# A nanobody against an HscB C-terminal domain protein

The target is an iron-sulfur cluster co-chaperone HscB C-terminal domain-containing protein from Bacteroidota.

Target sequence: MNEFTDTNMGNYFELYEMPVSFHPDAAAVKQKFYALSKQFHPDRFAQAEESTKAEALQKAAMNNEAFKILGDPDKTMAYILRINHLLEEEEKYNLPPEFLMEMMELNEAVSDYEDDPDNTLFKNQAEQELSAQLDSWNNELAPLLSEFEKEGSGKDILIKIKDFYFRKKYLLRIRERLTTFASR

Starting nanobody, numbered sequentially along the chain: QVQLQESGGGSVQAGGSLKLSCAASGRTRPFVTMGWFRQAPGQDREFVATITRGGGTNYADSVKGRFTISRDNAKNTGYLQMNSLKPEDTAVYYCAASMLDVEYNEDYFSYWGQGTQVTVSS

Folding the sequences together gives this model.
Amino acid sequence: MNEFTDTNMGNYFELYEMPVSFHPDAAAVKQKFYALSKQFHPDRFAQAEESTKAEALQKAAMNNEAFKILGDPDKTMAYILRINHLLEEEEKYNLPPEFLMEMMELNEAVSDYEDDPDNTLFKNQAEQELSAQLDSWNNELAPLLSEFEKEGSGKDILIKIKDFYFRKKYLLRIRERLTTFASR
Amino acid sequence: QVQLQESGGGSVQAGGSLKLSCAASGRTRPFVTMGWFRQAPGQDREFVATITRGGGTNYADSVKGRFTISRDNAKNTGYLQMNSLKPEDTAVYYCAASMLDVEYNEDYFSYWGQGTQVTVSS
């Protein structure tokens, strides 16, 4: 069995020489992406040995993935949790009961709109409830992100942030349902 | 108070069809999600299909293309049309319902039926 080296499983923040952040600077990410794209462009390796070509190809692929992940706050959050071993494939995460009660109210508002699509009050109410939930999510998360960015912040904060990751995953599912229904 | 009652189970030969029904009583407003789960002997209960009040559906890969979930919101009743049945589909089928929009996490379903046996012989 061939295991990939640390290079294949390396940290995207390390690749871009950036500190770990849930909101990496977009201009810096873009600048690093273009610099590495030029550095590992296939034309630079046309006459190189096969092992060197393979390594460059790996770096180019890693650069493309890093740019995709670090350019999206939701993907960045999932990535940070994953490299800290806090996120598993197809994890069944149990959301807090208080959040689930709020989700029942949101689901009812969306259902009222779906049952009466020409009723602009129901549409507006559903959109307003979703926006309020996303705002609440941002406001409650912000201090946790600030605490994480302090030197010495540990896995305890990431466990709390994991809860917010799954809360938003649920809210984004509802947003997708609402936007798909509205454009039919 | 709220009760879900499955019907339409039974025995059928491989390649056959069955249609399950799930009638809800004790509640007049439709559930946000209705779903079907199944449990074969000695196995964990597994997700089969869900349908939201607005008609969005989700299926387990093992039944996709063979099973069709539907619902009648006015009757507060869900249905599972099962075509091209295989011996592997043999299980007790449970109707479930939720006030949440959920895909497959059974922990979010608060209402469950008693189950109906489906047996597919080769």
């Amino acid at each position: 069995m061939n295991e990939f080296t640390d290079t294949n499983m390396g940290n995207y923040f390390e690749l871009y020489e950036m500190p770990v952040s849930f909101h990496p600077d977009a201009a810096a990410v873009k600048q690093k992406f273009y610099a590495l794209s030029k550095q590992f462009h296939p034309d630079r390796f046309a006459q190189a040995e096969e092992s060197t070509k393979a390594e460059a190809l790996q770096k180019a692929a890693m650069n493309n993935e890093a740019f995709k992940i670090l350019g999206d706050p939701d993907k960045t959050m999932a990535y940070i949790l994953r490299i800290n071993h806090l996120l598993e494939e197809e994890e069944k995460y149990n959301l807090p009961p208080e959040f689930l009660m709020e989700m029942m109210e949101l689901n009812e508002a969306v259902s009222d709109y779906e049952d009466d699509p020409d009723n602009t009050l129901f549409k507006n109410q559903a959109e307003q409830e979703l926006s309020a939930q996303l705002d609440s999510w941002n406001n409650e998360l912000a201090p946790l992100l600030s605490e994480f960015e302090k030197e010495g912040s540990g896995k305890d904060i990431l466990i709390k942030i994991k809860d917010f990751y799954f809360r938003k995953k649920y809210l984004l599912r509802i947003r997708e349902r609402l936007t798909t229904f509205a454009s039919r | 108070q709220v009760q879900l009652q499955e019907s339409g189970g039974g025995s059928v030969q491989a390649g056959g069809s069955l249609k399950l029904s799930c009638a809800a009583s004790g509640r007049t407003r439709p559930f946000v999600t209705m779903g079907w789960f199944r449990q074969a002997p000695g196995q964990d209960r597994e997700f089969v299909a869900t349908i939201t009040r607005g008609g969005g559906t989700n299926y387990a890969d093992s039944v996709k293309g063979r099973f069709t979930i539907s619902r009648d919101n006015a009757k507060n009743t869900g249905y599972l049309q099962m075509n091209s049945l295989k011996p592997e589909d043999t299980a007790v089928y449970y109707c479930a319902a939720s006030m949440l929009d959920v895909e497959y996490n059974e922990d979010y379903f608060s209402y469950w039926g008693q189950g109906t046996q489906v047996t597919v012989s080769s």

Every structure and binding effect described here was predicted by computation, not measured.

## The target helix from Met104 to Asp115

Trial 1, V32A/G54V/M99R/Y104Q, improved predicted binding. In CDR3, Arg99 kept the methionine's packing against target Met104 and added a salt bridge to Glu108 and a backbone hydrogen bond to Asn107. Arginine plausibly suits this spot because its long stem can cover a hydrophobic neighbour while its tip reaches an acid. Ala32 gave up contact with target Asn107, Gln104 drew back from target Lys92, and Val54, like the glycine, only grazed target Glu114. No one substitution could be credited, and all four were carried forward.

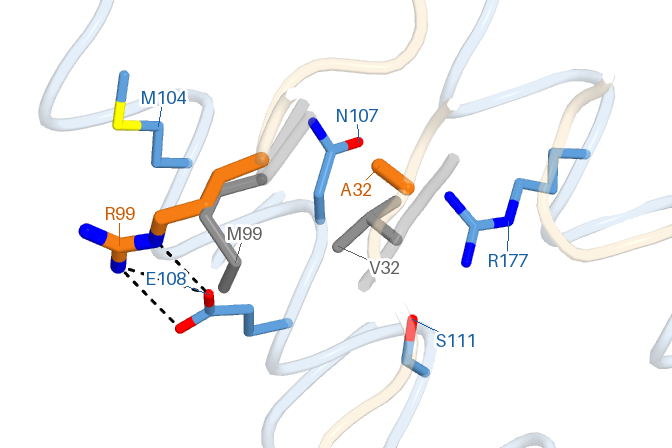
M99R and V32A near target Met104, Asn107 and Glu108, with old side chains gray, new ones orange and target residues blue. Here and below, any dashes link polar atoms that lie close in one sampled model; the discussion ignores those that don't recur across predictions.

In trial 2, R53Y/D101L/Q104Y was predicted to be severely damaging, and no reliable complex emerged. Arg53 in CDR2 had paired with target Glu114 and Asp115, and Asp101 in CDR3 with target Arg173. Removing both charges probably cost the binder two anchors, so the trial 1 design stayed.

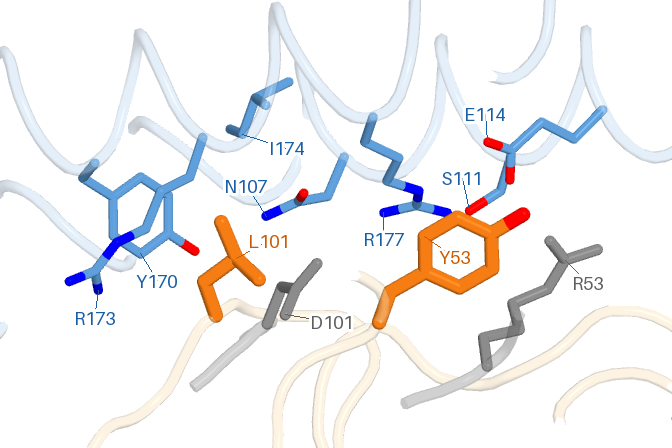
D101L and R53Y with target Glu114, Tyr170, Arg173 and Arg177.

## The target loop around Asn94

Trial 3 tested D107N, which was superior by the score and was retained. This CDR3 residue kept its hydrogen bond to target Asn94 and now packed against it too, although binder Asn105 lost its own bond to Asn94. A neutral amide can both donate and accept hydrogen bonds, and may sit more comfortably here than a carboxylate.

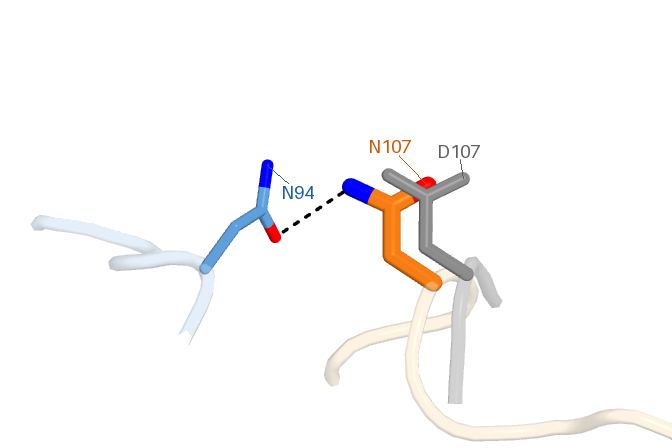
D107N beside target Asn94.

## The charged groups facing CDR2 and CDR3

R53T, in trial 4, reduced predicted binding. Arginine had hydrogen-bonded to target Ser111 and bridged to Glu114 and Asp115, despite lying near the like-charged Arg177. The much shorter threonine only brushed this surface. Binder Val54 gained packing on target Glu114, apparently too little to compensate in this background.

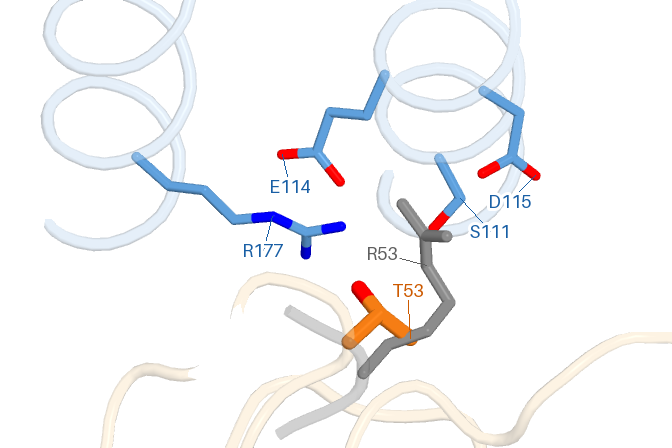
R53T with target Ser111, Glu114, Asp115 and Arg177.

Trial 5's variant, R53K/R99D/D101P, was far less likely to bind, by the model, and had no dependable pose. Lysine preserved the charge at 53, but Asp99 put an acid where arginine had paired with target Glu108. Proline removed the carboxylate that had bridged to target Arg173 and Arg177. Either change could have upset the charge matching.

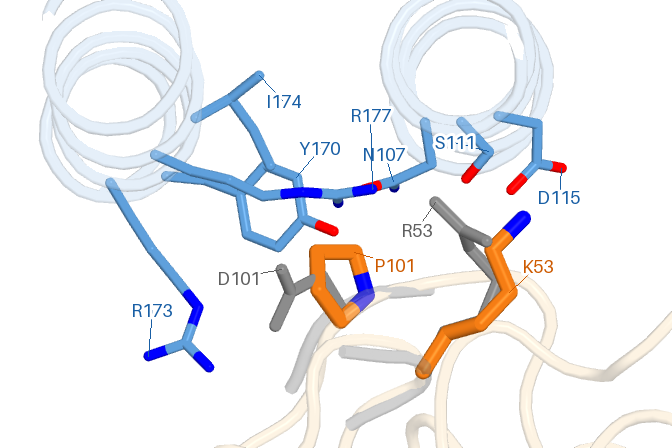
D101P and R53K, with the designs superimposed, near target Asp115, Arg173 and Arg177.

Predicted binding also fell steeply with R53I/D101N/V102I in trial 6, again leaving no credible complex. Binder Val102 had made only marginal contact, so suspicion fell on the two lost charges. Asparagine has nearly the shape of aspartate but cannot form its salt bridges, though its effect could not be separated from that of Ile53.

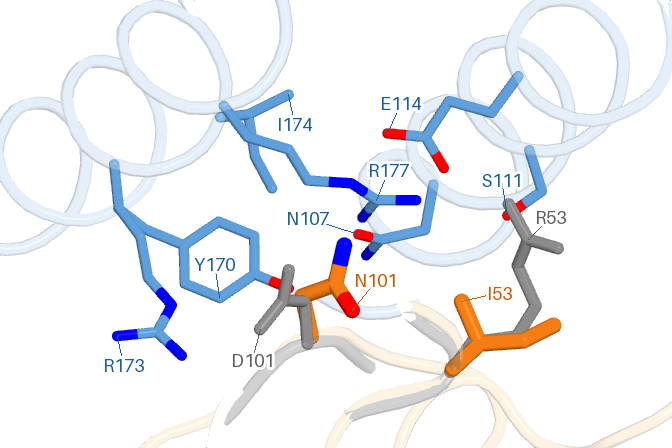
D101N and R53I, with the designs superimposed, near target Glu114, Arg173 and Arg177.

## The CDR3 footprint

In trial 7, E103D/N105T/Y108W was inferior by the score. Asp103 scarcely reached target Arg173, with which the glutamate had formed a salt bridge. Thr105 lost the packing on target Lys92 and the hydrogen bond to the Tyr93 backbone. Binder Tyr108 had bonded to the backbone of target Tyr93 and Leu95 and rested on target Leu95 and Leu100, whereas tryptophan, bulkier and without a hydroxyl, merely skimmed Asn94. All three positions loosened together.

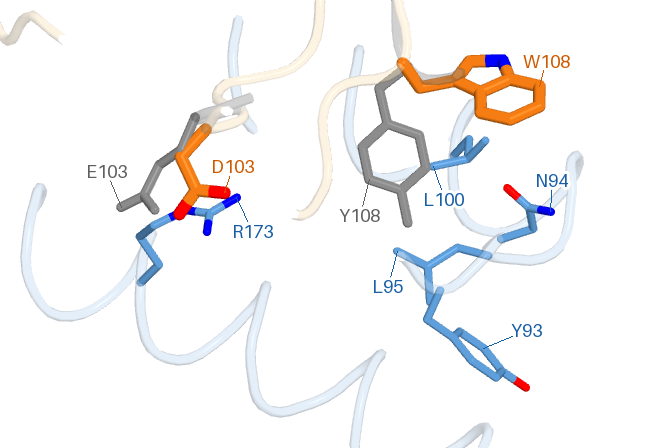
Y108W and E103D with target Tyr93, Leu95, Leu100 and Arg173.

Trial 8 combined R29P/R53I/L100Q/D101R and was predicted to be highly damaging. The model could not place the binder with confidence. Two arginines that had paired with target acids were gone, and polar glutamine replaced a leucine that had nestled against target Leu100, Met103 and Met104. In the old pose, Arg101 would also have faced the target's own arginines.

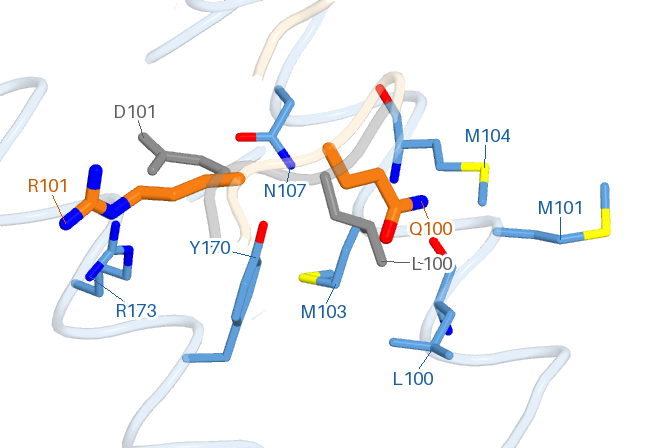
D101R and L100Q, with the designs superimposed, near target Met103, Met104 and Arg173.

With Q104T/N105R/N107A/Y108L, trial 9 sharply reduced predicted binding and gave no trustworthy pose. Binder Gln104 had lacked a steady partner, but the other three residues had all hydrogen-bonded to the target loop from Tyr93 to Leu95. Alanine and leucine side chains cannot do that, and Arg105 may have been repelled by target Lys92.

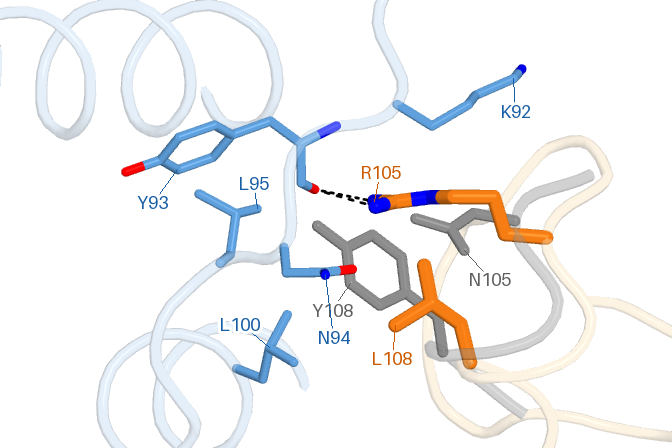
N105R and Y108L beside target Lys92 to Leu95 and Leu100.

L100V alone, in trial 10, made the nanobody much less likely to bind, by the model. Valine still packed against target Met103 and Met104 but no longer reached target Leu100. That was a small change in contacts for so large a penalty. Perhaps the shorter, beta-branched side chain filled the hydrophobic patch less well or altered the shape of CDR3.

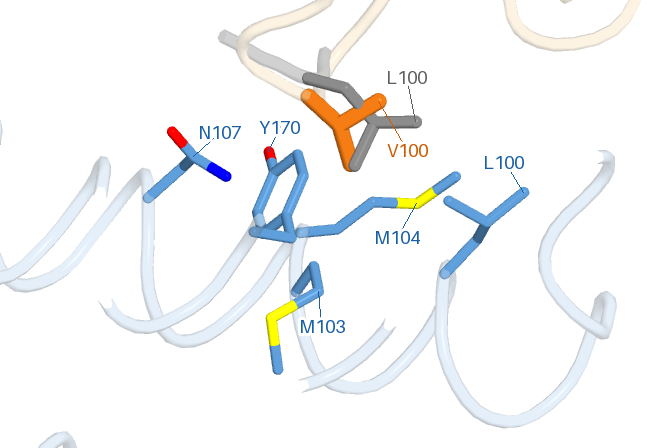
L100V against target Leu100, Met103 and Met104.

Trial 11, Q104Y, left predicted binding essentially unchanged. The restored tyrosine packed on target Lys92, where glutamine had made no lasting contact, yet this brought no clear benefit. The position appeared peripheral, which suggested that the other two substitutions had caused the loss in trial 2. The best design so far, from trial 3, kept its glutamine.

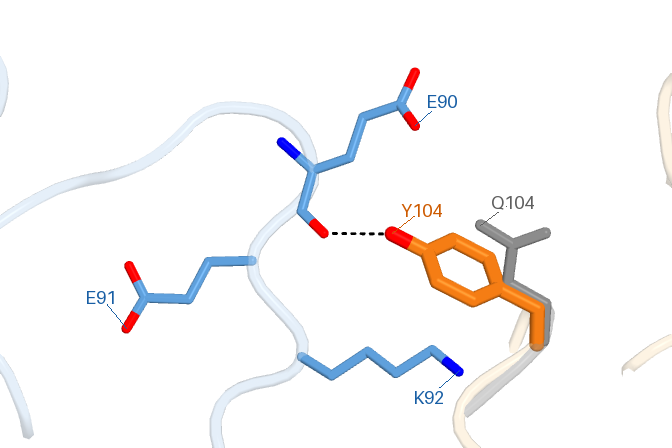
Q104Y near target Glu90, Glu91 and Lys92.

## CDR1 and the contacts around it

In trial 12, R29I was markedly inferior by the score. Binder Arg29 had lain against target Glu108 and formed a salt bridge with Asp112, while isoleucine made no consistent contact. This single substitution gave good reason to think that the acidic face of the helix favors a long, positively charged partner.

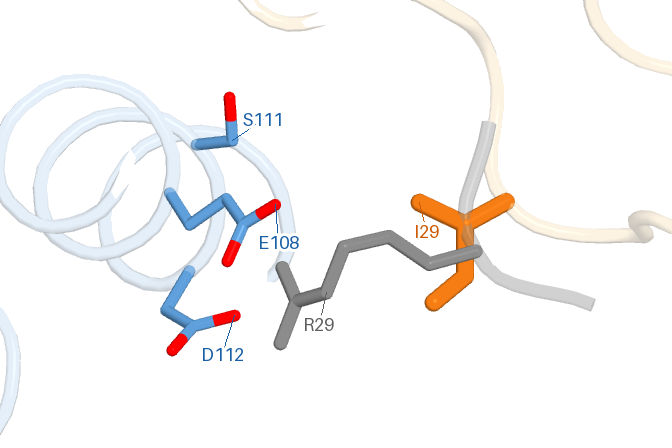
R29I with target Glu108, Ser111 and Asp112.

Trial 13 introduced R29L/L100Q/V102D/Y108F, and predicted binding dropped heavily, with no convincing complex. It altered binder positions 29 and 100, each already sensitive on its own. It also removed the hydroxyl from binder Tyr108, the likely link to the target loop's backbone, and put a charge at the lightly engaged position 102. The individual costs could not be separated.

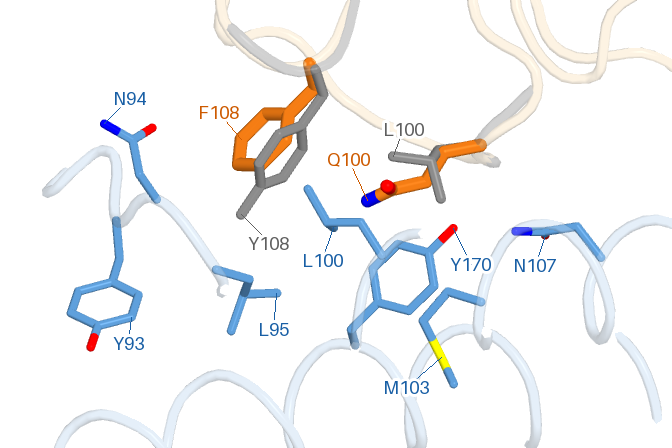
Y108F and L100Q, with the designs superimposed, near target Tyr93, Leu95, Leu100 and Met103.

## The groove from Glu114 to Arg184

T52N/R53T/E103D, in trial 14, was predicted to be strongly advantageous. Thr53 now hydrogen-bonded to target Glu114 and Arg177 and packed on Glu114. A neutral hydroxyl can serve both an acid and a base, without arginine's repulsion from Arg177. Asp103 kept the salt bridge to target Arg173, while Asn52 had no stable partner. Binder Arg29 gained a salt bridge to target Glu108 and packing on Ser111 and Asp115.

Some contacts were lost: binder Leu100 left target Leu100, binder Asn105 no longer packed on target Lys92, and binder Asn107 lost its bond to target Asn94. The nanobody seemed to have settled more onto the helices. R53T had been unfavorable alone, and E103D had belonged to an unfavorable set, so the gain probably depended on the combination. Asn52 may have helped indirectly, but its contacts did not show how. This became the best design so far.

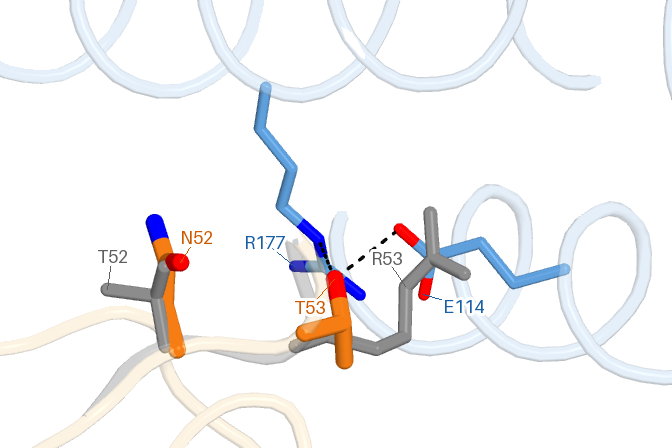
R53T and T52N, with the designs superimposed, near target Glu114 and Arg177.

Trial 15's A32V/T53K/R99D/D101F greatly reduced predicted binding. Lys53 reached target Ser111 and Asp115 but abandoned the link between Glu114 and Arg177. Asp99 lost the salt bridge to target Glu108 and most of the packing on Met104. Phe101 lay against target Arg173, Ile174 and Arg177 without the aspartate's salt bridge, and Val32 stayed as marginal as the alanine. The added packing apparently could not make up for the lost polar pairs.

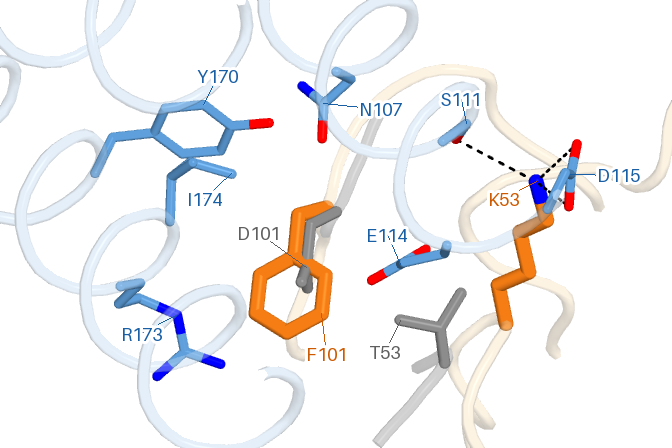
D101F and T53K with target Glu114, Asp115, Tyr170 and Arg173.

In trial 16, A32F/T53K/D101P proved far inferior by the score. Phe32 gained packing on target Arg177, and Lys53 again traded the threonine's hydrogen bonds for a salt bridge to target Asp115. Pro101 rested on target Asn107 and Tyr170 and kept a backbone bond to Tyr170, but lost its hold on Arg173. Binder Arg29 and Pro30 also lost contacts with target Ser111, suggesting that the disturbance spread through CDR1.

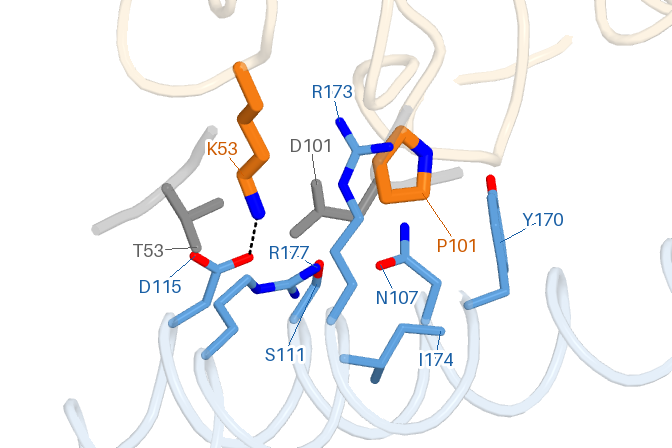
D101P and T53K with target Asn107, Asp115, Tyr170 and Arg173.

The T28Y/A32K/V54L/L100F variant of trial 17 was much less likely to bind, by the model. It adopted a different pose, in which none of the four new residues held a steady contact. Before, binder Val54 had packed against target Arg177, Thr180, Phe181 and Arg184, and binder Leu100 against target Met103 and Met104. Larger side chains may not have fitted those two sites.

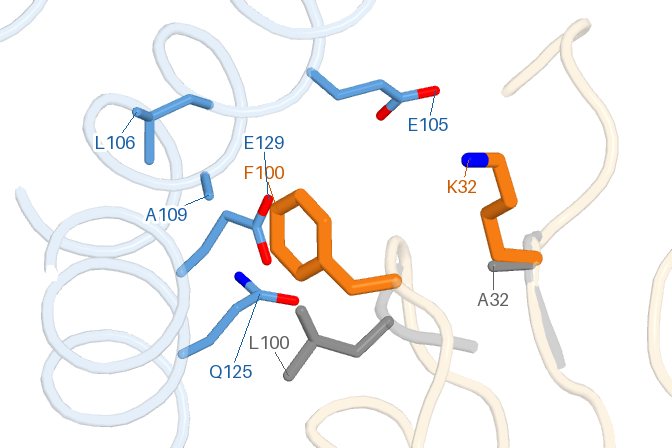
L100F and A32K, with the designs superimposed, near target Glu105, Leu106, Ala109, Gln125 and Glu129.

Trial 18, A32Q/V54F/R99Q/Y108N, was predicted to be very damaging and yielded no reliable pose. Gln99 could not supply the salt bridge to target Glu108, and phenylalanine may have crowded the site that Val54 had filled. Binder Ala32 and Tyr108 had been only lightly engaged, making their replacements less obvious causes.

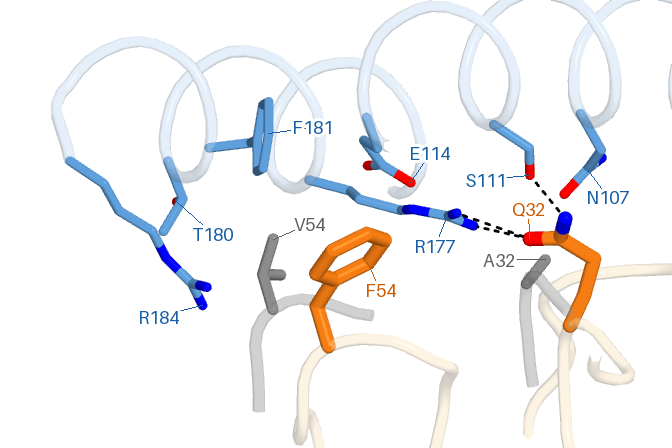
V54F and A32Q with target Ser111, Arg177, Thr180, Phe181 and Arg184.

## What the target wants from a binder

The best design overall came from trial 14 and carried V32A/T52N/R53T/G54V/M99R/E103D/Y104Q/D107N. Its predicted binding was greatly improved over the start, and its interface was modelled with confidence.

Final sequence: QVQLQESGGGSVQAGGSLKLSCAASGRTRPFATMGWFRQAPGQDREFVATINTVGGTNYADSVKGRFTISRDNAKNTGYLQMNSLKPEDTAVYYCAASRLDVDQNENYFSYWGQGTQVTVSS

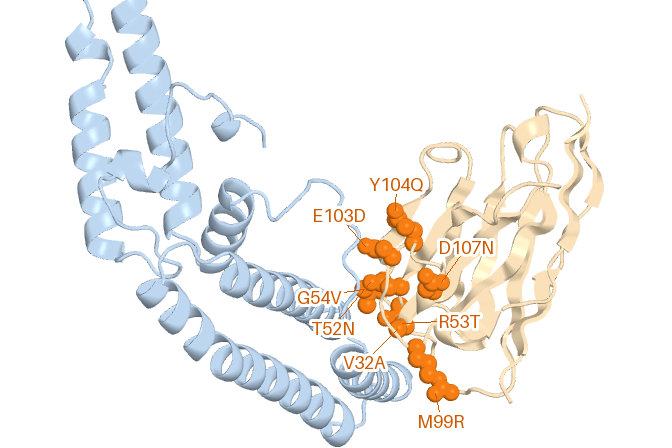
The whole final complex, with the target pale blue, the binder pale orange and side chains that differ from the start as orange spheres.

The predictions favor a binder that matches two oppositely charged helical surfaces. Arginines at binder positions 27, 29 and 99 meet target Glu108, with Arg29 also pairing with Asp112. Aspartates at binder positions 101 and 103 meet target Arg173, and the backbone at 101 and 102 adds hydrogen bonds to target Asn107, Tyr170 and Arg173. Between target Glu114 and Arg177, binder Thr53 is favored, though only as tested alongside Asn52 and Asp103.

Two hydrophobic side chains complete the core: binder Leu100 on target Met103 and Met104, and binder Val54 against target Thr180, Phe181 and the flanking arginines. Binder position 104 accepts glutamine or tyrosine, and the target loop around Asn94 contributes little to the final pose.

The clearest things to avoid, each shown by a single substitution, are a hydrophobic replacement for binder Arg29 and a shortened Leu100. The predictions also disfavor losing the acid at 101, losing the positive charge at 99, or adding bulk at 54 and 100, although those changes were only tested in combination with others.